# Mutating a minibinder against an Abi family protein

Our target is an Abi family protein from Staphylococcaceae: MSLSQMAPFFMGEDIVDEKVYKTINERIEILKKRNMNIRGNATREIKILNENNYYNLINGYKHLFLDYNKMNQSNHREDIFKDGTKPSELYNVMQYDNNMRSIFLQYLLYIEEKVKHAIVQAFYEKK

We start from this 84-residue minibinder: MSPEERLALGRRIRDIIHSGLTPLRNHIRDILAEQRRRRDNGEVEPGDQAFPIIIRLTEDNIEIVPAMDRGNAADFDRLVALFD

Predicted starting complex, target first:
């Protein structure tokens, strides 16, 4: 591997290479084209996009905020968000979903451990 | 294991599961009650309205409607089915 082929790894995300990573600015422009409400002075919205995995946040929850009527009218089949949709709205849903998953998992793991213990104890005492 | 010992173990496991499911059901019920209270009082945030899950809590069941994919509902149903 030549030194020119190694330079992208040393210079970080500012380097253009064949890998498909988008900068936060590129992601924001894509979302704006899709009618997401992201203003330049919206520090919280930009922070949310910067601090979270784009695929998990946007693709995971966009179905709740897409305008399917406008999408059906479009020949390009691109995602179009309902008017006024902000990243923070998707983030709130993601956090609620994560909290619910955590609650279920917590109780189910507790039950699993107690059941395993009871089974082992029954076999140990009977040899 | 004798038939009597198997029955006793089964009852013990059922008791353990019931004791774990009761607080889960109560916790979910409290979340749903607060969510309903907020809707009734006009304190609705976008996530509350757009949240794709409907959680129905009965004395015997938690019903989670489909947008909570990947398994909280499936894991719960699978656990309950261990005793059917």
């Amino acid at each position: 591997m030549s030194l020119s082929q190694m330079a992208p790894f040393f210079m970080g995300e500012d380097i253009v290479d064949e890998k498909v990573y988008k900068t936060i600015n590129e992601r924001i422009e894509i979302l704006k084209k899709r009618n997401m409400n992201i203003r330049g002075n919206a520090t919280r919205e930009i922070k949310i996009l910067n601090e979270n995995n784009y695929y998990n946040l946007i693709n995971g929850y966009k179905h709740l905020f897409l305008d399917y009527n406008k999408m059906n009218q479009s020949n390009h089949r691109e995602d179009i968000f309902k008017d006024g949709t902000k990243p923070s709205e998707l983030y709130n849903v993601m956090q609620y979903d994560n909290n619910m998953r955590s609650i279920f998992l917590q109780y189910l793991l507790y039950i699993e451990e107690k059941v395993k213990h009871a089974i082992v104890q029954a076999f140990y005492e009977k040899k | 294991m004798s038939p009597e010992e198997r029955l006793a173990l089964g009852r013990r496991i059922r008791d353990i599961i019931h004791s774990g499911l009761t607080p889960l059901r109560n916790h979910i019920r409290d979340i749903l009650a607060e969510q309903r209270r907020r809707r009734d009082n006009g304190e609705v945030e976008p996530g509350d309205q757009a949240f794709p899950i409907i959680i129905r809590l009965t004395e015997d069941n938690i019903e989670i409607v489909p947008a909570m994919d990947r398994g909280n509902a499936a894991d719960f149903d699978r656990l309950v089915a261990l005793f059917d």

Nothing here has been measured: every structure and every effect on binding is a model's prediction.

## H27Y and I53Y

Let's begin with two tyrosines. The binder's H27 rests against target I103 and Y107 and hydrogen-bonds to Y107, while its I53 touches target Y96. With both mutations, the binder may well bind far less avidly than the starting design.

The mutant cannot be placed reliably on the target, so we have no contacts to read. Either larger ring could be crowding the interface. The starting design remains our template, the best design so far.

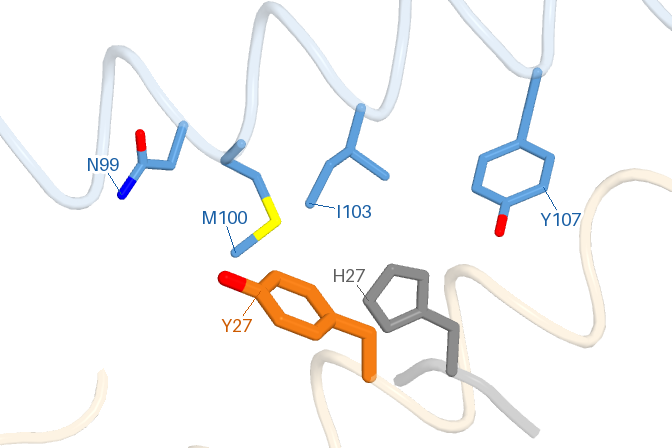
H27Y, with the old side chain in gray, the new one in orange, and target N99, M100, I103 and Y107 in blue. In every panel, a dashed line is a polar contact in that particular model; only those that persist from model to model count as bonds in the text.

## L9K and L21V

Both mutations lie in the binder's first helix, where L9 meets target A118 and A122, and L21 meets target I111. Their predicted effect, relative to the template, is to reduce binding sharply.

Again, no dependable complex emerges. A charged lysine is probably a poor partner for two alanines, and valine may be too short to reach target I111, but we cannot separate the two effects.

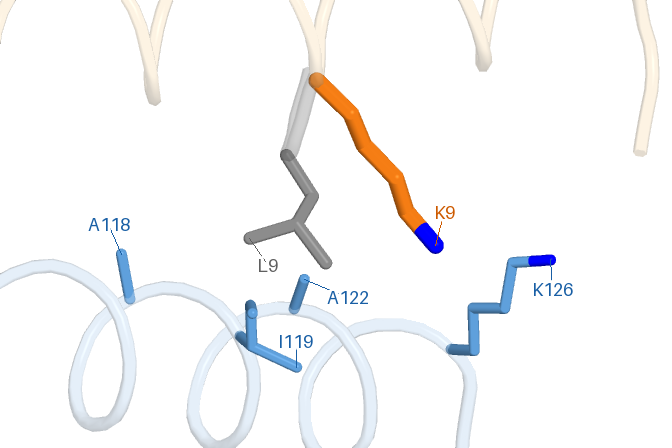
L9K beside target A118, I119, A122 and K126.

## I16M and P23V

In the same helix, the binder's I16 lies against target K114, and its P23 against target Y107. For this mutant, the modelled interface binds far worse than the template's.

Both replacements are nonpolar, yet the binding arrangement becomes uncertain. Perhaps shape matters as well as hydrophobicity here, though there are no contacts to confirm it.

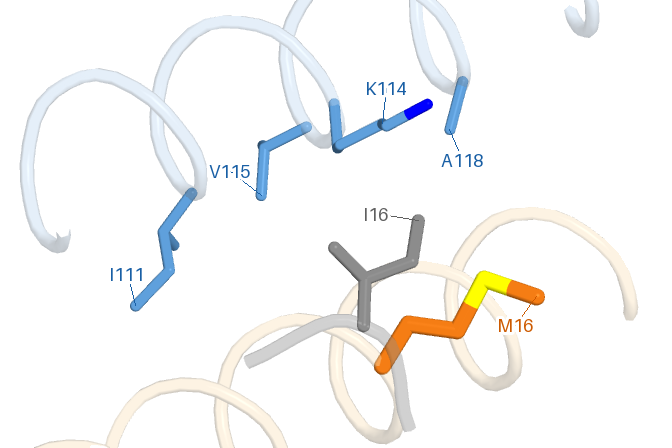
I16M, with the mutant laid onto the template's pose, near target I111, K114, V115 and A118.

## P46K and I53V

The binder's P46 sits in the loop between its helices, with no lasting target contact, and its I53, in the second helix, touches target Y96. Once these mutations are made, the binder is expected to bind about as before.

Binder K46 finds no partner, V53 still reaches target Y96, and binder I55 picks up target F104. A slightly smaller branched side chain seems sufficient at position 53. We keep the template.

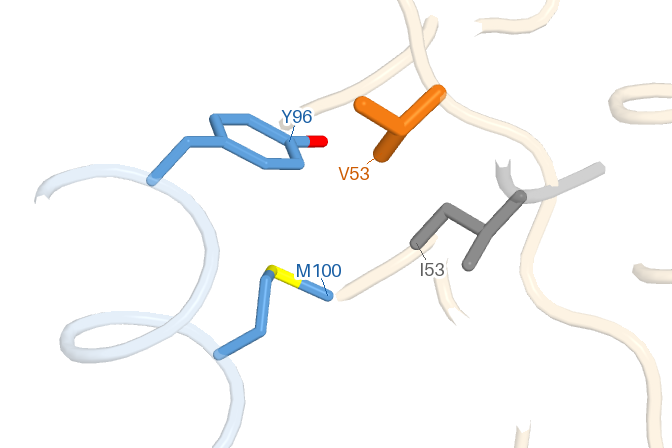
I53V with target Y96 and M100.

## M1V and A50W

At the binder's N-terminus, M1 leans on target A122 and F123, while A50, in its second helix, has no regular partner. These mutations are predicted to render the binder less potent at binding.

The binder moves. Its V1 now touches target K126, and its W50 only grazes target V93. Binder I55 gains target F104, but binder L9 loses target A118. Valine may lack methionine's reach, and the tryptophan appears to offer little in return.

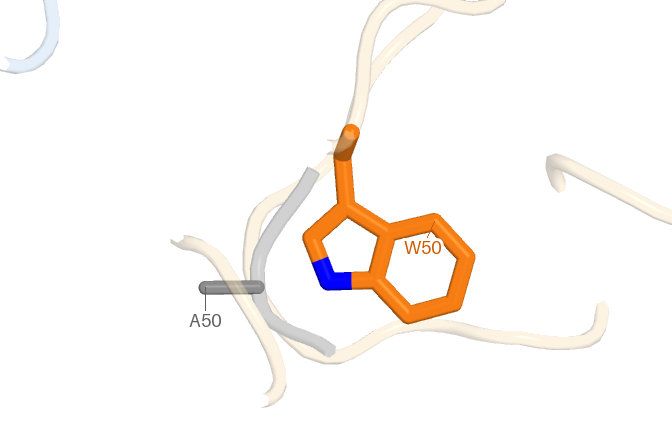
A50W, with the old binder laid onto the new pose and no target residue near enough to draw.

## P23A and F51L

Now we shrink two binder residues: P23, against target Y107, and F51, against target V93. With these mutations in place, the prediction is that the binder plausibly binds better.

Both new residues keep the same partners, although the binder settles differently, so the contacts alone don't explain the gain. Alanine restores a backbone hydrogen-bond donor that proline lacks, which may help the first helix, but neither mutation is tested alone. We carry both forward in a new template.

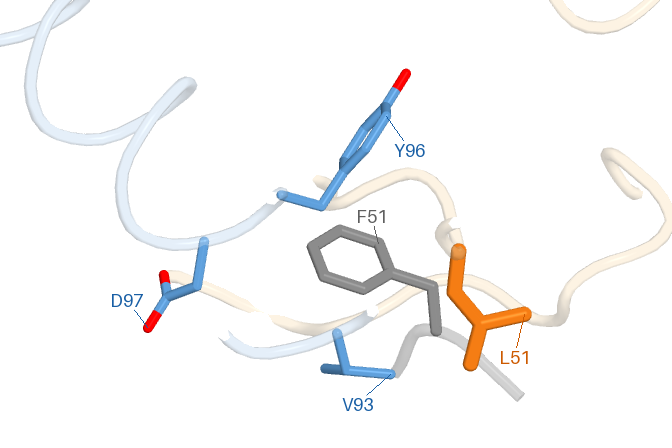
F51L near target V93, Y96 and D97.

## I16F and I31W

In this template, binder I16 contacts target K114 and V115, and binder I31 contacts target M100. With both turned into aromatics, the binder may well, by prediction, bind far less avidly.

No trustworthy placement is found. The rings may be too bulky to let the first helix lie close to the target. Both methionine and phenylalanine at position 16 accompany large losses, though each comes with another mutation.

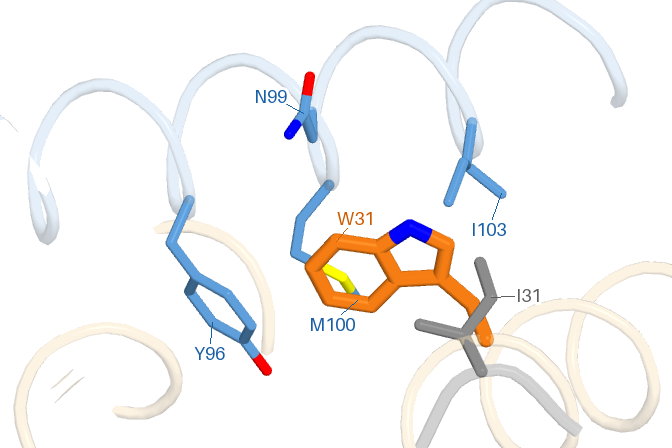
I31W among target Y96, N99, M100 and I103.

## L9I and L57R

The binder's L9 spans target A118 and A122, whereas L57, in its second helix, makes no consistent contact. What this mutant does to computed binding, compared with the template, is reduce it.

The binder shifts: its I9 keeps only target A122, its I31 leaves target M100, and its R57 remains unpartnered. Isoleucine branches closer to the backbone than leucine and may cover the two alanines less well, although the arginine could also contribute.

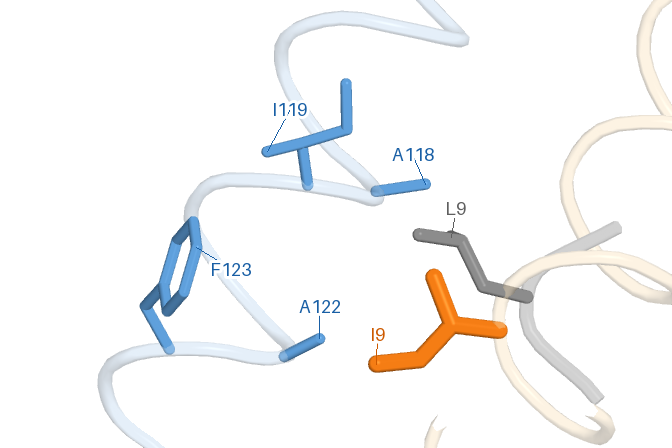
L9I beside target A118, I119, A122 and F123.

## A50V and L51G

These are neighbors in the binder's second helix, where A50 now touches target Y96 and L51 touches target V93. For this mutant, the interface is predicted to bind much as the template's does.

Neither new residue holds a contact. That suggests these two contacts contribute little, since even removing the side chain at position 51 is tolerated. The template stays.

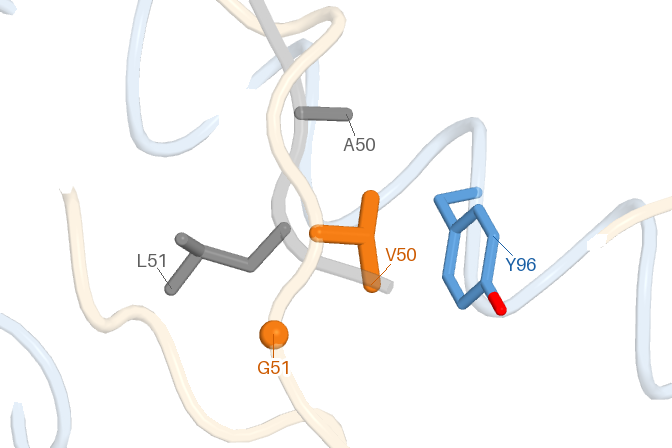
L51G and A50V near target Y96, with the old binder laid onto the new pose.

## D30R and Q35L

Back in the binder's first helix, D30 has no stable partner, while Q35 lies against target Y96 and hydrogen-bonds to it. Once these mutations are made, the modelled binder binds far more tightly.

Yet binder R30 only brushes target Y107, and L35 has no lasting contact. The binder repositions, so its I17 gains target V115 and its L24 gains target I103. Meanwhile its I31 loses target M100, and its D48 approaches the similarly charged target E89. The benefit may come from better overall seating, and we can't assign it to either mutation. Both join the template.

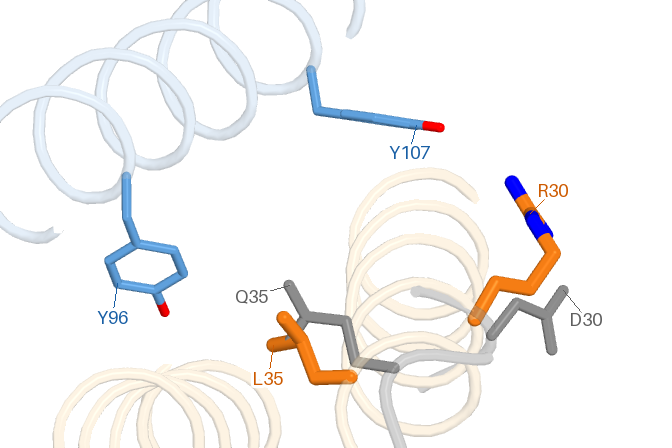
Q35L and D30R with target Y96 and Y107.

## M1Y and R12W

Binder M1 still covers target A122 and F123. Binder R12 lies over target A118 and hydrogen-bonds to target Q121. Aromatics at both positions are predicted to render the binder far less potent at binding.

The binder's Y1 touches target K126 instead. Its W12 contacts target A118 and Q121 without the hydrogen bond, and its L9 loses A118. The cost probably reflects lost packing, the lost polar bond, or both.

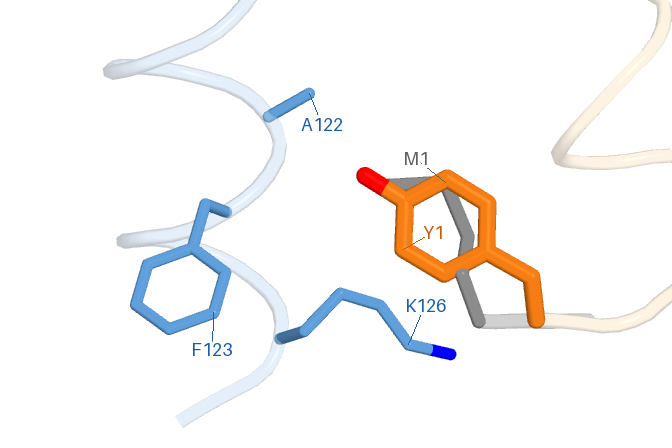
M1Y near target A122, F123 and K126.

## E45N and L57A

In the current template, the binder's loop residue E45 forms a salt bridge with target K86, and its L57 rests on target Y96. With these mutations in place, we would expect the binder to bind about the same.

The salt bridge disappears, while binder A57 still meets target Y96. Salt bridges exposed to water often add little, which may be the case here. Neither mutation is kept.

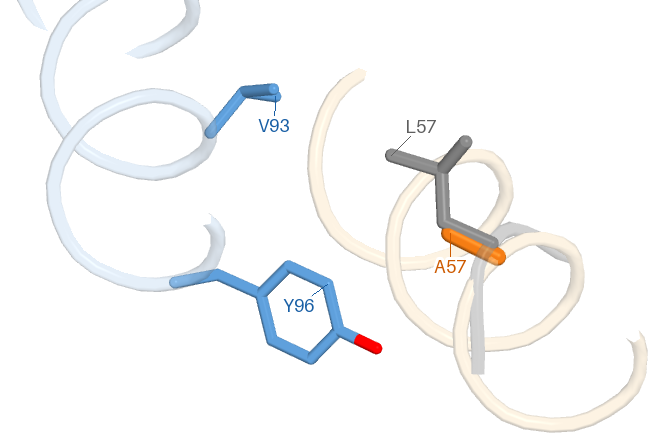
L57A with target V93 and Y96.

## R6Q and A74R

Here we remove an arginine from the binder's first helix and add one to its second. Neither original residue steadily contacts the target. With this pair, the modelled binder may well bind just as before.

Neither replacement engages the target, which probably explains the tolerance. Binder L9 adds a contact with target I119, without evident benefit, and the template stands.

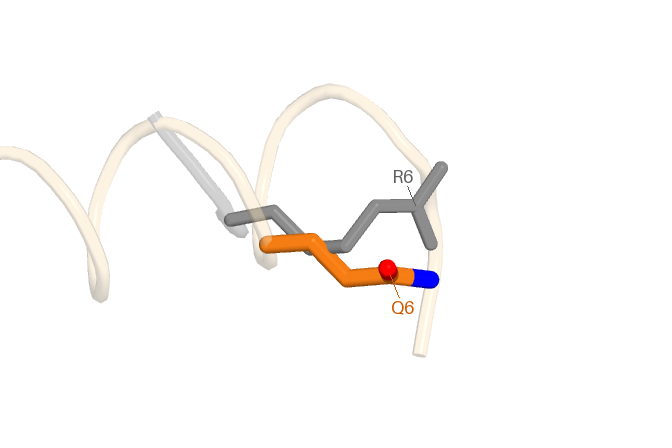
R6Q, with no target residue close enough to show.

## H27E and L82Q

Binder H27 touches target I103 and Y107, hydrogen-bonding to the latter, while L82, near the binder's C-terminus, has no regular partner. What these mutations do to predicted binding is essentially nothing.

Binder E27 stays against target Y107 but gives up I103 and the hydrogen bond, and binder Q82 remains free. The histidine's hydrogen bond therefore looks dispensable. We stay with the template.

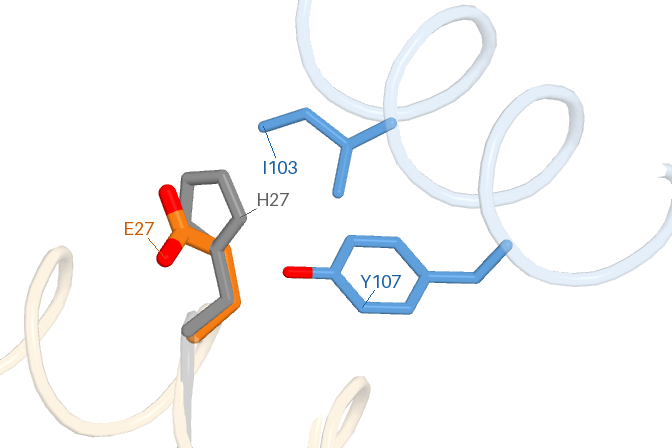
H27E beside target I103 and Y107.

## R12F and I54V

We return to binder R12, with its contact to target A118 and hydrogen bond to Q121, and also shorten binder I54, which sits on target V93 and Y96. For this mutant, the computed interface binds far worse.

There is no reliable complex to inspect. Phenylalanine cannot supply arginine's hydrogen bond, and valine may leave a gap under the second helix. Either could matter.

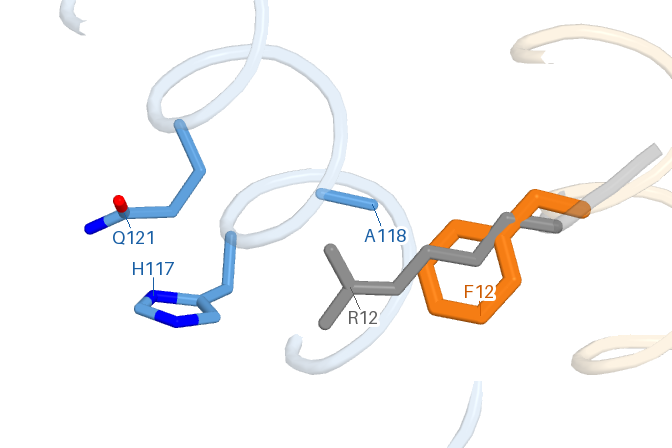
R12F near target H117, A118 and Q121.

## R12Y and L24W

This time tyrosine replaces binder R12, the partner of target A118 and Q121, and tryptophan replaces binder L24, which nestles among target I103, F104 and Y107. Once both are in, the binder is predicted to bind more loosely.

Binder Y12 keeps only target A118, and binder W24 loses target I103. Elsewhere, the binder's M1, I16 and I17 lose target F123, V115 and I111, respectively. Tryptophan may be wedging the helix away, and tyrosine's hydroxyl apparently cannot stand in for arginine.

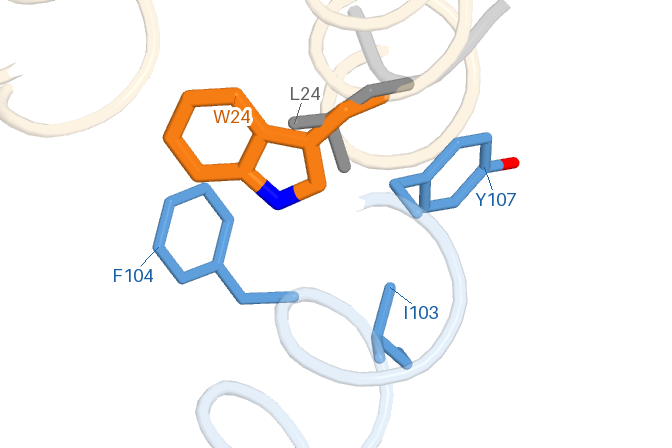
L24W among target I103, F104 and Y107.

## What this target wants from a binder

The best design carries P23A, D30R, Q35L and F51L, and is predicted to bind far better than the start: MSPEERLALGRRIRDIIHSGLTALRNHIRRILAELRRRRDNGEVEPGDQALPIIIRLTEDNIEIVPAMDRGNAADFDRLVALFD

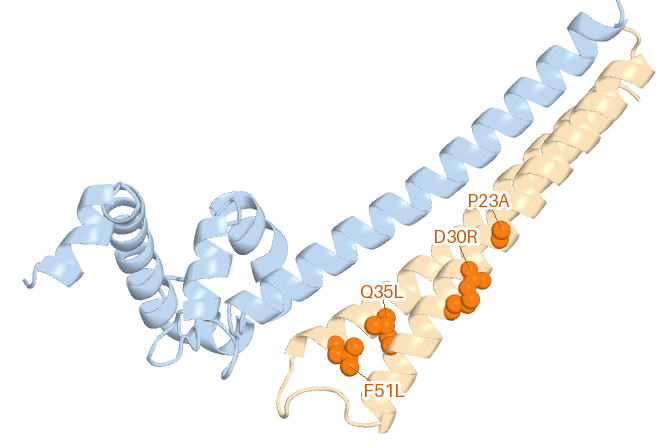
The final complex, with the target in pale blue, the binder in pale orange, and side chains that differ from the start as orange spheres.

The predictions favor a long, mostly aliphatic face laid along the target's helical surface from M100 to F123. The binder supplies it through M1, L9, I13, I16, I17, L21, A23, L24 and I28. At its edge, binder R12 hydrogen-bonds to target Q121, and binder E5 pairs with target K126.

The second helix extends the interface. The binder's Q49 hydrogen-bonds to target T85 and E89, and its T58 and N61 to target Y96. Its nonpolar I53 covers target L64 and F65, I54 covers target V93 and Y96, I64 and V65 meet target F104, and M68 meets target L108.

On the binder, the predictions favor A23 with L51, and R30 with L35, perhaps for how these pairs seat the helices. They tolerate glutamate at 27, alanine at 57 and loss of the loop's salt bridge. They disfavor mutants that replace M1, L9 or I16, shorten L21, or put aromatics at 12, 24, 27 or 31, though each warning rests on paired mutations. Overall, they favor medium-sized nonpolar side chains along the contact face, with arginine kept at position 12.